Engineer: What is the target, and where does the binder sit on it?

Analyst: The target is a DUF982 domain-containing protein from Neorhizobium, a member of a family whose function is unknown. The site combines an edge strand near the start of the chain, rich in greasy residues, with neighbouring helices that offer both greasy and positively charged side chains. The effects discussed here are likely but unverified: structures and outcomes alike are computed by a model, not measured. Whether any of these designs really binds is unknown.

Engineer: These are the two chains, the second being a 91-residue minibinder and our first template.
Target sequence: MSIVIETKFDVRWREPVWVKTAAGTPEAVRGPRQALQYLTRRSPVVDNAAFDRAKHTCVAALRKEASCDAARQSFITATRQAHLDA
Starting binder sequence: NRRRDDEDDPNVFEGFTVSAIARVTPNPDGTLTLDMKFHVEYKDGTFSMDVEEIITAPGGITEIEIVEIMIRYAFRVTRRAKRILRRLRLQ

In silico complex, binder last:
């Protein structure tokens, strides 16, 4: 018996979320796929429940099981808490 | 030697609609078979591509980890699609 995971990777938010690159310069994150990749790159620096919730919500949005806005808000919360907002 | 693809270009999917379906099947040895089918389409509808990748993954990985694998392969597939499209447009 197998499980099927269906995703759309090109889903975008209407308004970007501004965060810091590793160099501290501003970067625009424009959807749940970009957000998940950002959180994954930053996870070893910040270990908190907000990052984990944001990763889960972004995955759910890519699977169309949660709204893109829910993923966006969860990502904003995680990055602000970690002082990664720009 | 494994080609290094971790240079994350945030614009790799620019201009493309990219989707994937992964069928995740447990193996008798406790690993998972991930049969991933990708569909990549240029936004103007003039080009599309379907690619299948089948891999074996550790049995303990989470849904997030599976989606992260799918994204890594989606980058590879989309890069290939971009190269093909560029060559078609340079004629």
């Amino acid at each position: 018996m197998s499980i099927v995971i269906e995703t759309k990777f090109d889903v975008r938010w209407r308004e970007p979320v501004w965060v810091k690159t590793a160099a501290g310069t501003p970067e625009a994150v424009r959807g749940p796929r970009q957000a998940l990749q950002y959180l994954t790159r930053r996870s070893p620096v910040v270990d908190n429940a907000a990052f984990d919730r944001a990763k889960h919500t972004c995955v759910a949005a890519l699977r169309k099981e949660a709204s893109c806005d829910a993923a966006r808000q969860s990502f904003i919360t995680a990055t602000r808490q970690a002082h990664l907002d720009a | 030697n494994r080609r290094r693809d971790d240079e994350d270009d945030p614009n790799v999917f620019e201009g493309f609609t990219v989707s994937a379906i992964a069928r995740v099947t447990p193996n008798p040895d406790g690993t998972l078979t991930l049969d991933m089918k990708f569909h990549v389409e240029y936004k103007d509808g003039t080009f599309s591509m379907d690619v299948e990748e089948i891999i074996t993954a550790p049995g303990g990985i989470t849904e997030i980890e599976i989606v992260e694998i799918m994204i890594r392969y989606a980058f590879r597939v989309t890069r290939r699609a971009k190269r093909i499209l560029r060559r078609l447009r340079l004629q």

Engineer: How does the binder engage the site before any substitution?

Analyst: Its first strand, roughly Val18 to Val24, pairs backbone to backbone with the target strand from Ile3 to Phe9. Its first helix, from Glu63 to Phe75, lies across target residues such as Ile5, Phe9, Lys55, Val59 and Arg63. A loop adds Pro10 and Phe13, near target Gln34 and Arg33.

Engineer: The first variant is D8G + R23L + M70A. What happens?

Analyst: Predicted affinity falls, so the template stays. Binder Arg23, on the strand, hydrogen-bonds to target Ser2 and rests against it; Leu23 keeps only the packing. On the helix, Met70 covers target Ile5, while Ala70 touches Phe9 instead. Residue 8 has no steady target contact either way. The lost bulk at position 70 is a likely contributor, though the three changes are not separated.

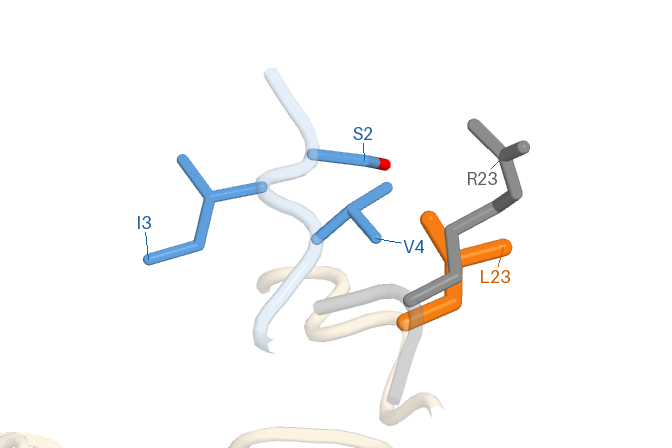
Close-up of R23L, with the old side chain in gray, the new one in orange and target residues Ser2, Ile3 and Val4 in blue. Only one of the repeated predictions is pictured each time, with dashes for its possible hydrogen bonds; only those that persist from model to model count as bonds in the text.

Engineer: On the same template, what does V18I + I21V do?

Analyst: The modelled interaction is essentially unchanged, and the template is kept. Both residues are on the pairing strand. Ile18 still pairs with target Phe9 and packs against it, but the backbone hydrogen bond to Asp10 is no longer seen. Val21 covers target Glu6 just as Ile21 does. The likely reason is that Val and Ile are so alike in size and greasiness.

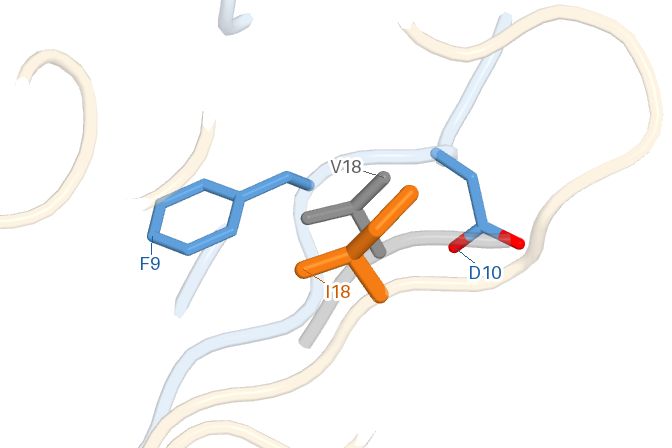
Close-up of V18I beside target residues Phe9 and Asp10.

Engineer: Next, D8L + A20K?

Analyst: This one underperforms the template in silico and is not carried forward. Lys20 keeps what Ala20 has, backbone pairing with target Thr7 and contact with Phe9, and Leu8 newly reaches Gln37. Nearby, however, binder Val18 loses both its pairing with and its packing against Phe9, and Ser19 loses Lys8. A long, charged side chain in place of a small one may disturb the strand, but D8L could share the blame.

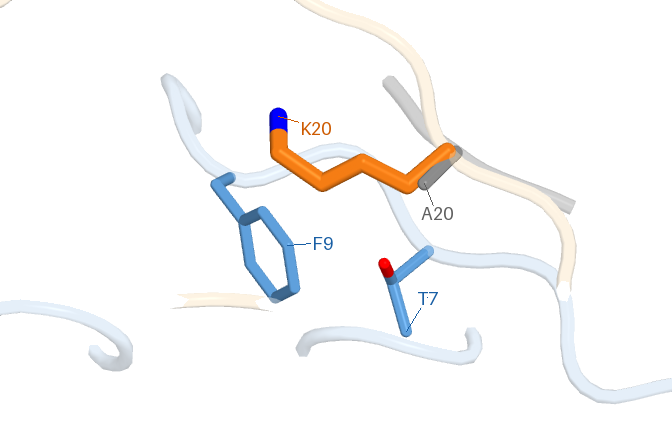
Close-up of A20K beside target residues Thr7 and Phe9.

Engineer: What about I21W + A22L, two larger side chains side by side on the strand?

Analyst: The modelled interface deteriorates, so the template stands. Trp21 still covers target Glu6. Leu22 keeps the backbone pairing with Ile5 and adds side-chain contact there. In exchange, Ile66 and Met70 on the binder's helix both lose Ile5, and Ser19 loses Lys8. The added bulk probably crowds the helix away from Ile5.

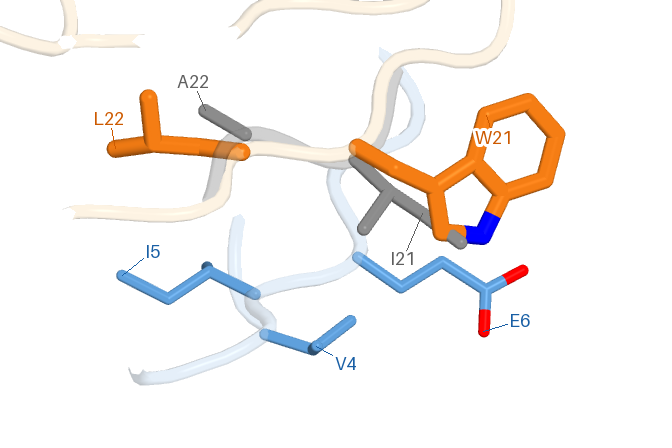
Close-up of I21W and A22L beside target residues Val4, Ile5 and Glu6.

Engineer: And F13A + T25S + E63D?

Analyst: It ranks lower, and none of it is kept. Phe13, in the loop, leans on target Phe9 and Arg33; Ala13 has no steady contact. Asp63 preserves the salt bridge with target Arg63 but loses the packing that Glu63 has on Val59 and Arg63. Ser25 brushes Met1 and Ser2 much as Thr25 does, while Met70 trades Ile5 for Thr7. Smaller side chains at 13 and 63 plausibly leave the surface less well covered.

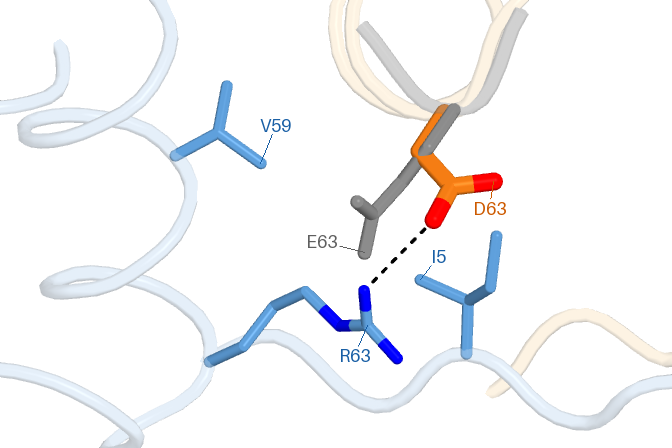
Close-up of E63D beside target residues Ile5, Val59 and Arg63.

Engineer: Still on the starting template, how does P10M + M70Y fare?

Analyst: Predicted affinity falls sharply, and the template remains. In the loop, Pro10 makes a backbone hydrogen bond to target Gln34; Met10 merely grazes Arg12 and Gln34. Tyr70 touches Ile5, Thr7 and Phe9, more of the target than Met70 does, yet Ile66 loses Ile5 and Ser19 loses Lys8. A stiff aromatic ring may push its neighbours aside, though the loop change could matter just as much.

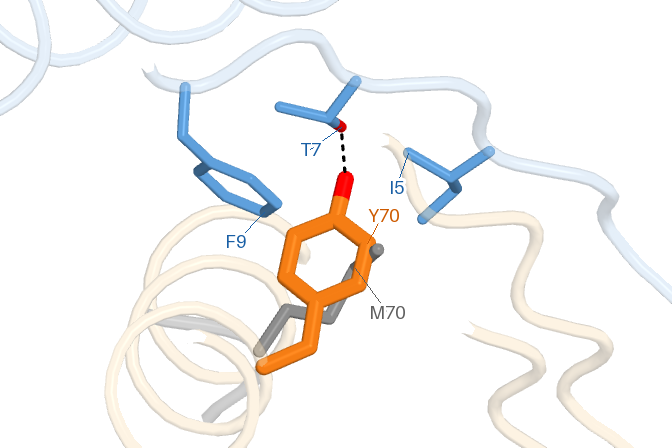
Close-up of M70Y beside target residues Ile5, Thr7 and Phe9.

Engineer: What does F16L + R23D + I64M do?

Analyst: The modelled interaction becomes much weaker, so nothing carries over. Asp23 loses Arg23's hydrogen bond and packing at target Ser2, and only skims Ile3 and Val4. On the helix, Met64 holds Lys55 and Val59 but gives up His56, and neighbouring Glu63 loses Val59. Leu16 grazes Asp10, as Phe16 does. The reversed charge at 23 and the poorer fit at 64 are both candidates, and this variant cannot separate them.

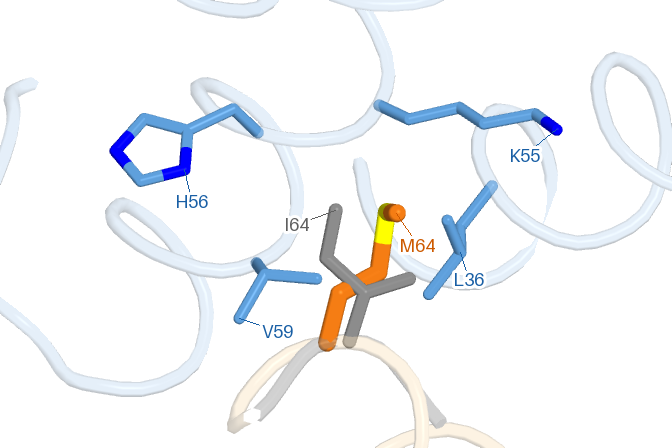
Close-up of I64M beside target residues Leu36, Lys55, His56 and Val59.

Engineer: And A20E + R23E + V67S?

Analyst: It ranks far lower, and the template holds. The model cannot place this variant reliably, so its new contacts can't be read. What is at stake is clear from the template: Ala20 pairs with target Thr7 and touches Phe9, Arg23 holds Ser2, and Val67 on the helix covers Val59. Two added negative charges and a polar residue in a greasy spot plausibly hurt, in unknown proportion.

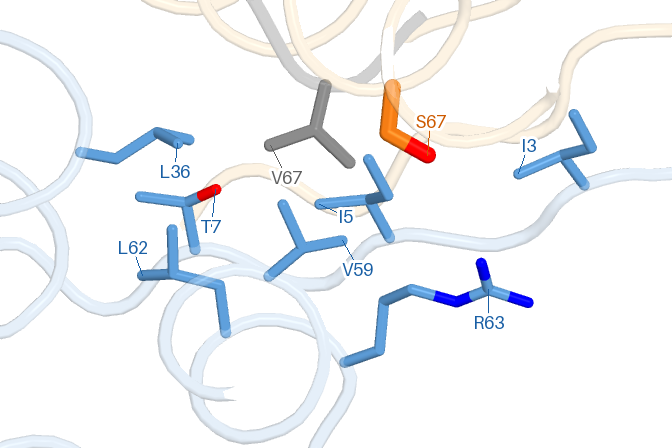
Close-up of V67S beside target residues Ile3, Ile5, Thr7, Leu36, Val59, Leu62 and Arg63.

Engineer: Next comes D8A + P26W + I71W.

Analyst: The variant underperforms in silico, so the template is unchanged. Trp26, near the strand's end, gains backbone pairing with target Met1 and packs against Met1, Ser2 and Ile3. Trp71, on the helix, keeps Ile71's contacts with Phe9, Arg33 and Gln37. Val67 and Met70 also gain Phe9, while Ser19 loses Lys8 and Phe75 loses Gln37. Ala8, like Asp8, has no steady contact. These contacts don't explain the drop; strain from the bulky tryptophans is only a possibility.

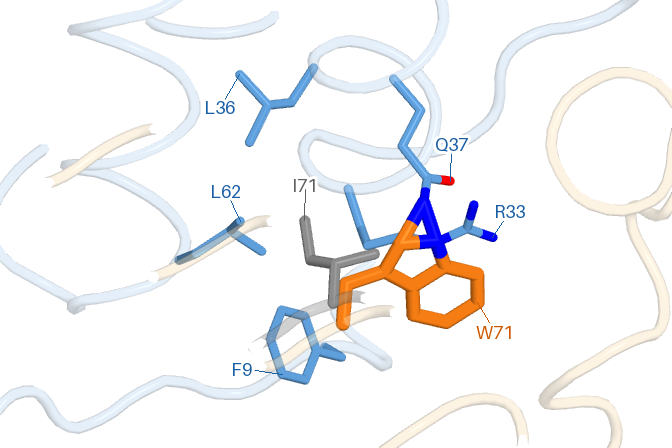
Close-up of I71W beside target residues Phe9, Arg33, Leu36, Gln37 and Leu62.

Engineer: What about F13Y + T17S + F47V?

Analyst: The modelled interface improves, and all three substitutions enter the new template. Tyr13 stays against target Arg33 but lets go of Phe9. Ser17, at the start of the strand, lightly touches Lys8 and Asp10, where Thr17 packs against Asp10. Position 47, on the third strand, has no steady target contact before or after. Met70 gains Phe9, and Phe75 loses Gln37. The contacts don't show which substitution brings the gain.

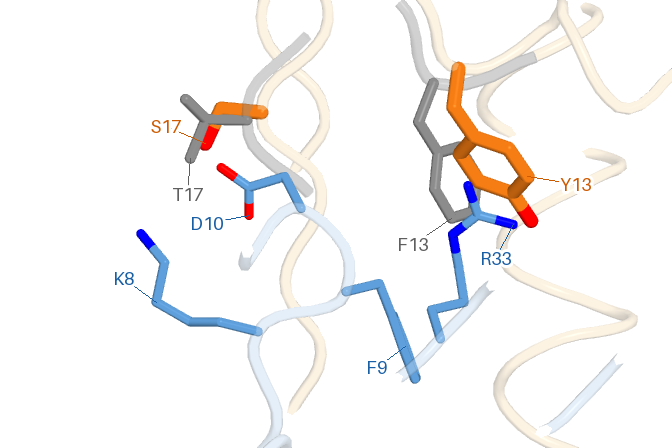
Close-up of F13Y and T17S beside target residues Lys8, Phe9, Asp10 and Arg33.

Engineer: On this new template, what happens with E63W + M70R?

Analyst: Predicted affinity drops steeply, and the new template stays. No reliable placement emerges, so only the old contacts can be discussed. Glu63 forms a salt bridge with target Arg63 and packs there and on Val59; Met70 covers Ile5, Thr7 and Phe9. Trp63 cannot form that salt bridge, and Arg70 brings charge to a largely greasy patch, so either could plausibly be costly.

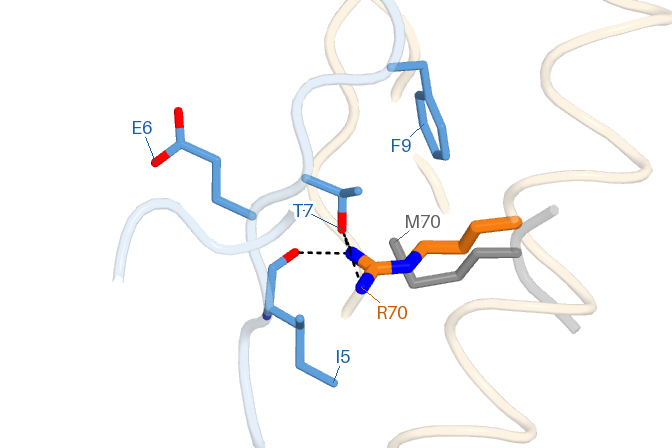
Close-up of M70R beside target residues Ile5, Glu6, Thr7 and Phe9.

Engineer: And Y13F + S17A + A22K?

Analyst: The modelled interaction is far weaker, so the template keeps Tyr13, Ser17 and Ala22. Again the model gives no trustworthy placement. In the template, Tyr13 leans on target Arg33, Ser17 brushes Lys8 and Asp10, and Ala22 pairs through its backbone with Ile5. Lys22 is the most drastic change, putting a long, charged side chain beside greasy Ile5, and is a plausible culprit, but the variant does not isolate it.

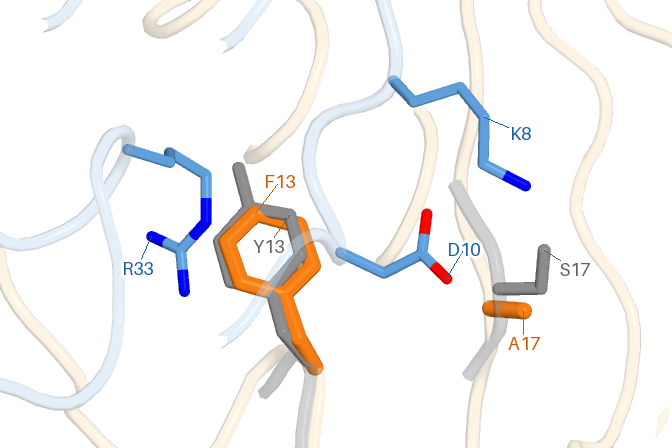
Close-up of Y13F and S17A, with the variant laid onto the earlier design's pose, beside target residues Lys8, Asp10 and Arg33.

Engineer: What does Y13F + T25D + V67I do?

Analyst: It performs about level with the template, which is retained. Phe13 touches target Phe9 and Asp10 as well as Arg33, and Asp25 hydrogen-bonds to Ser2, which Thr25 only brushes. Ile67 keeps Val59 but drops Thr7. Elsewhere, Phe75 gains Arg33, Ile64 loses Val59 and Ile71 loses Gln37. Gains and losses may roughly cancel.

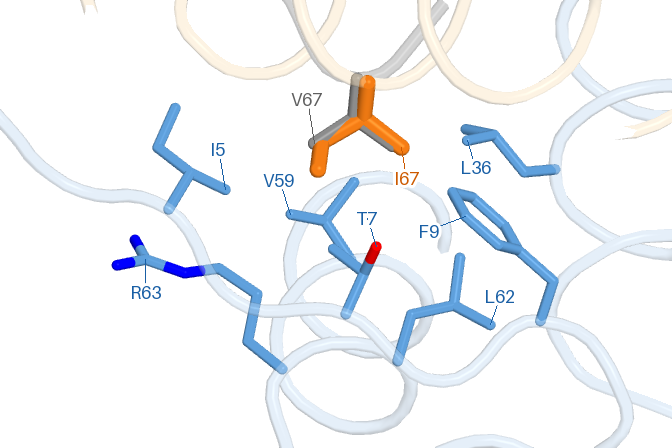
Close-up of V67I beside target residues Ile5, Thr7, Phe9, Leu36, Val59, Leu62 and Arg63.

Engineer: How about three helix substitutions, I64L + M70F + A74S?

Analyst: The modelled interface deteriorates badly, and the template stands. Leu64 keeps target His56 but loses Lys55 and Val59, while Glu63 loses its packing on Val59 and Arg63. Phe70 retains all of Met70's contacts. Ser74 still touches Phe9 and adds hydrogen bonds to Arg33, which Tyr13 also gains; Val18 loses its backbone bond to Asp10. The extra polar contacts evidently don't compensate in the model. Leucine's different shape at 64 is one possible reason.

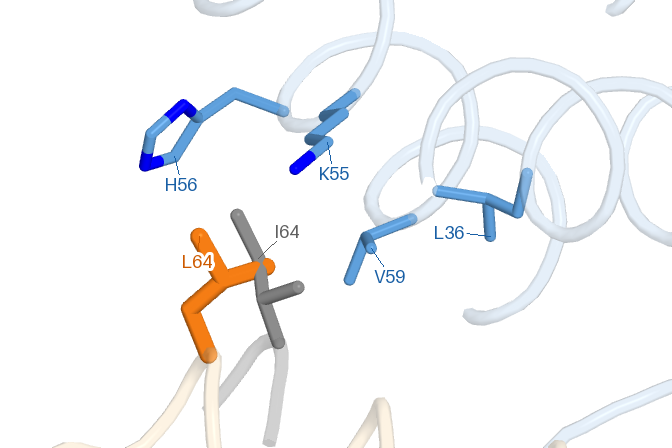
Close-up of I64L beside target residues Leu36, Lys55, His56 and Val59.

Engineer: Back on the strand, what does S17H + V24W + T25H do?

Analyst: Predicted affinity falls, so these are dropped. Val24 pairs with target Ile3 through its backbone and packs against it; Trp24 keeps the packing but loses the pairing. His17 grazes only Asp10, and His25 lightly touches Met1 and Ser2. Val18 also loses its backbone bond to Asp10, and Ile64 loses Val59. Tryptophan's bulk probably disturbs the strand pairing.

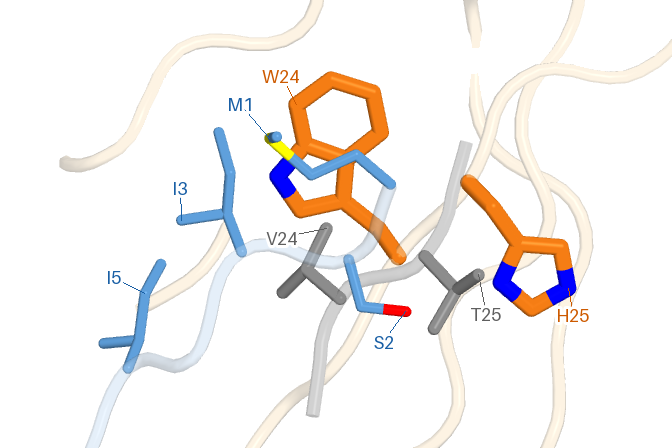
Close-up of V24W and T25H beside target residues Met1, Ser2, Ile3 and Ile5.

Engineer: And A22W + V24Y + I64T?

Analyst: This variant ranks lower, leaving the template as it is. Trp22 keeps its backbone pairing with target Ile5 and packs there too, but Ile66 and Met70 lose that residue. Tyr24 loses both pairing and packing at Ile3, making only light contact with Met1, Ser2 and Ile3. Thr64 loses His56 while holding Lys55 and Val59. A new salt bridge from Glu68 to Lys55, and contact from Ile21 to Val4, don't offset this in the model. Excess bulk on the strand is a likely factor.

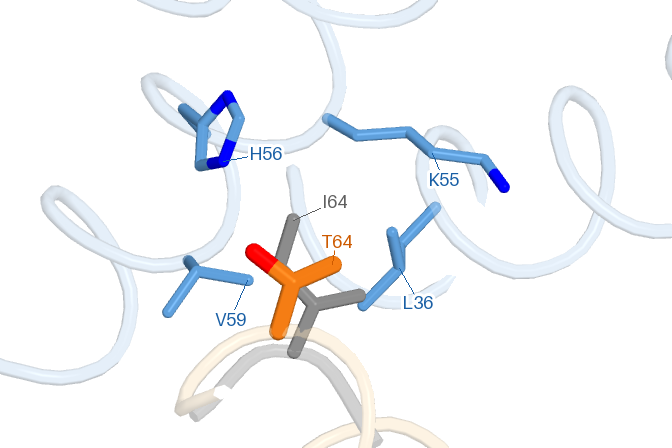
Close-up of I64T beside target residues Leu36, Lys55, His56 and Val59.

Engineer: Next, A20L + E63V + I64A?

Analyst: The modelled interaction weakens greatly, and the template is kept. Leu20 preserves the pairing with target Thr7 and the contact with Phe9. Val63 still packs against Arg63 but loses the salt bridge and Val59, and Ala64 barely reaches Val59, giving up Lys55 and His56. Val18 loses Asp10, and Met70 loses Phe9. The missing charge pair and the smaller residue at 64 are plausible causes.

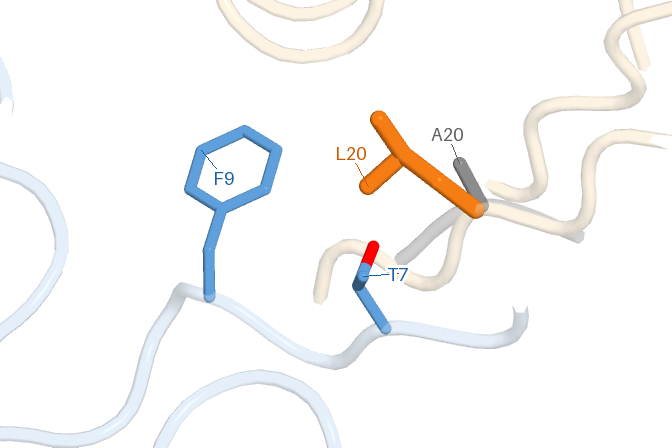
Close-up of A20L beside target residues Thr7 and Phe9.

Engineer: What about R23T + E68L?

Analyst: It outperforms the template in silico, and both substitutions are carried forward. In this template Arg23 packs against target Ser2; Thr23 lightly touches Ser2, Ile3 and Val4. On the helix, Glu68 packs against Leu36 and hydrogen-bonds to Thr40, while Leu68 packs against both. Thr25 gains a hydrogen bond to Ser2, though Ile64 loses Val59. A greasy side chain at 68 plausibly suits Leu36 better, but the share due to R23T is unknown.

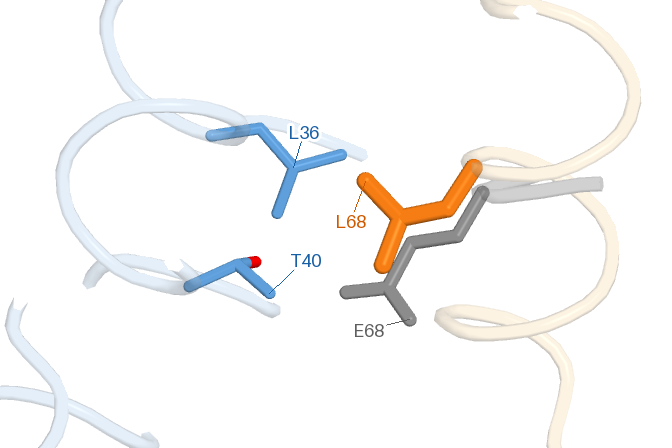
Close-up of E68L beside target residues Leu36 and Thr40.

Engineer: Which design is the overall best?

Analyst: It is this last template, carrying F13Y, T17S, R23T, F47V and E68L. Its predicted affinity is far above that of the starting design, and its modelled interface is confident.
Best binder sequence: NRRRDDEDDPNVYEGFSVSAIATVTPNPDGTLTLDMKFHVEYKDGTVSMDVEEIITAPGGITEIEIVLIMIRYAFRVTRRAKRILRRLRLQ

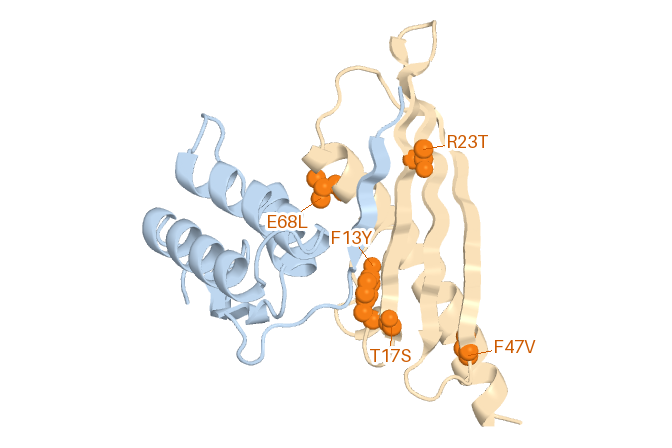
The whole final complex, with the target in pale blue, the binder in pale orange and the side chains that differ from the start as orange spheres.

Engineer: So what does this target want from a binder?

Analyst: The predictions favor a strand that pairs cleanly with target residues Ile3 to Phe9. Small Ala at 20 and 22 and Val at 24 serve best among the residues tried; every variant with something larger there does worse, though always alongside other changes. Val or Ile appears acceptable at 18 and 21. Position 23 tolerates Thr, while the variants with Leu, Asp or Glu there fall behind.

On the helix, the predictions favor Glu63 for its salt bridge with target Arg63, Ile64 against Lys55 and His56, and a greasy Val or Ile at 67 against Val59. Leu68 looks promising against Leu36 and Thr40. Met70 seems to suit the patch of Ile5, Thr7 and Phe9: Ala, Tyr, Phe and Arg all appear in weaker variants. Ile71 is preferable to Trp on present evidence. In the loop, an aromatic residue at 13, Tyr or Phe, fits beside Arg33.

What to avoid, according to the model, is bulk or charge at the small strand positions, charge at 70, and loss of the acid at 63. Added contacts alone are a poor guide, since several variants gain some and still rank lower. Because most substitutions are tested together, these are leanings to test one at a time, not rules.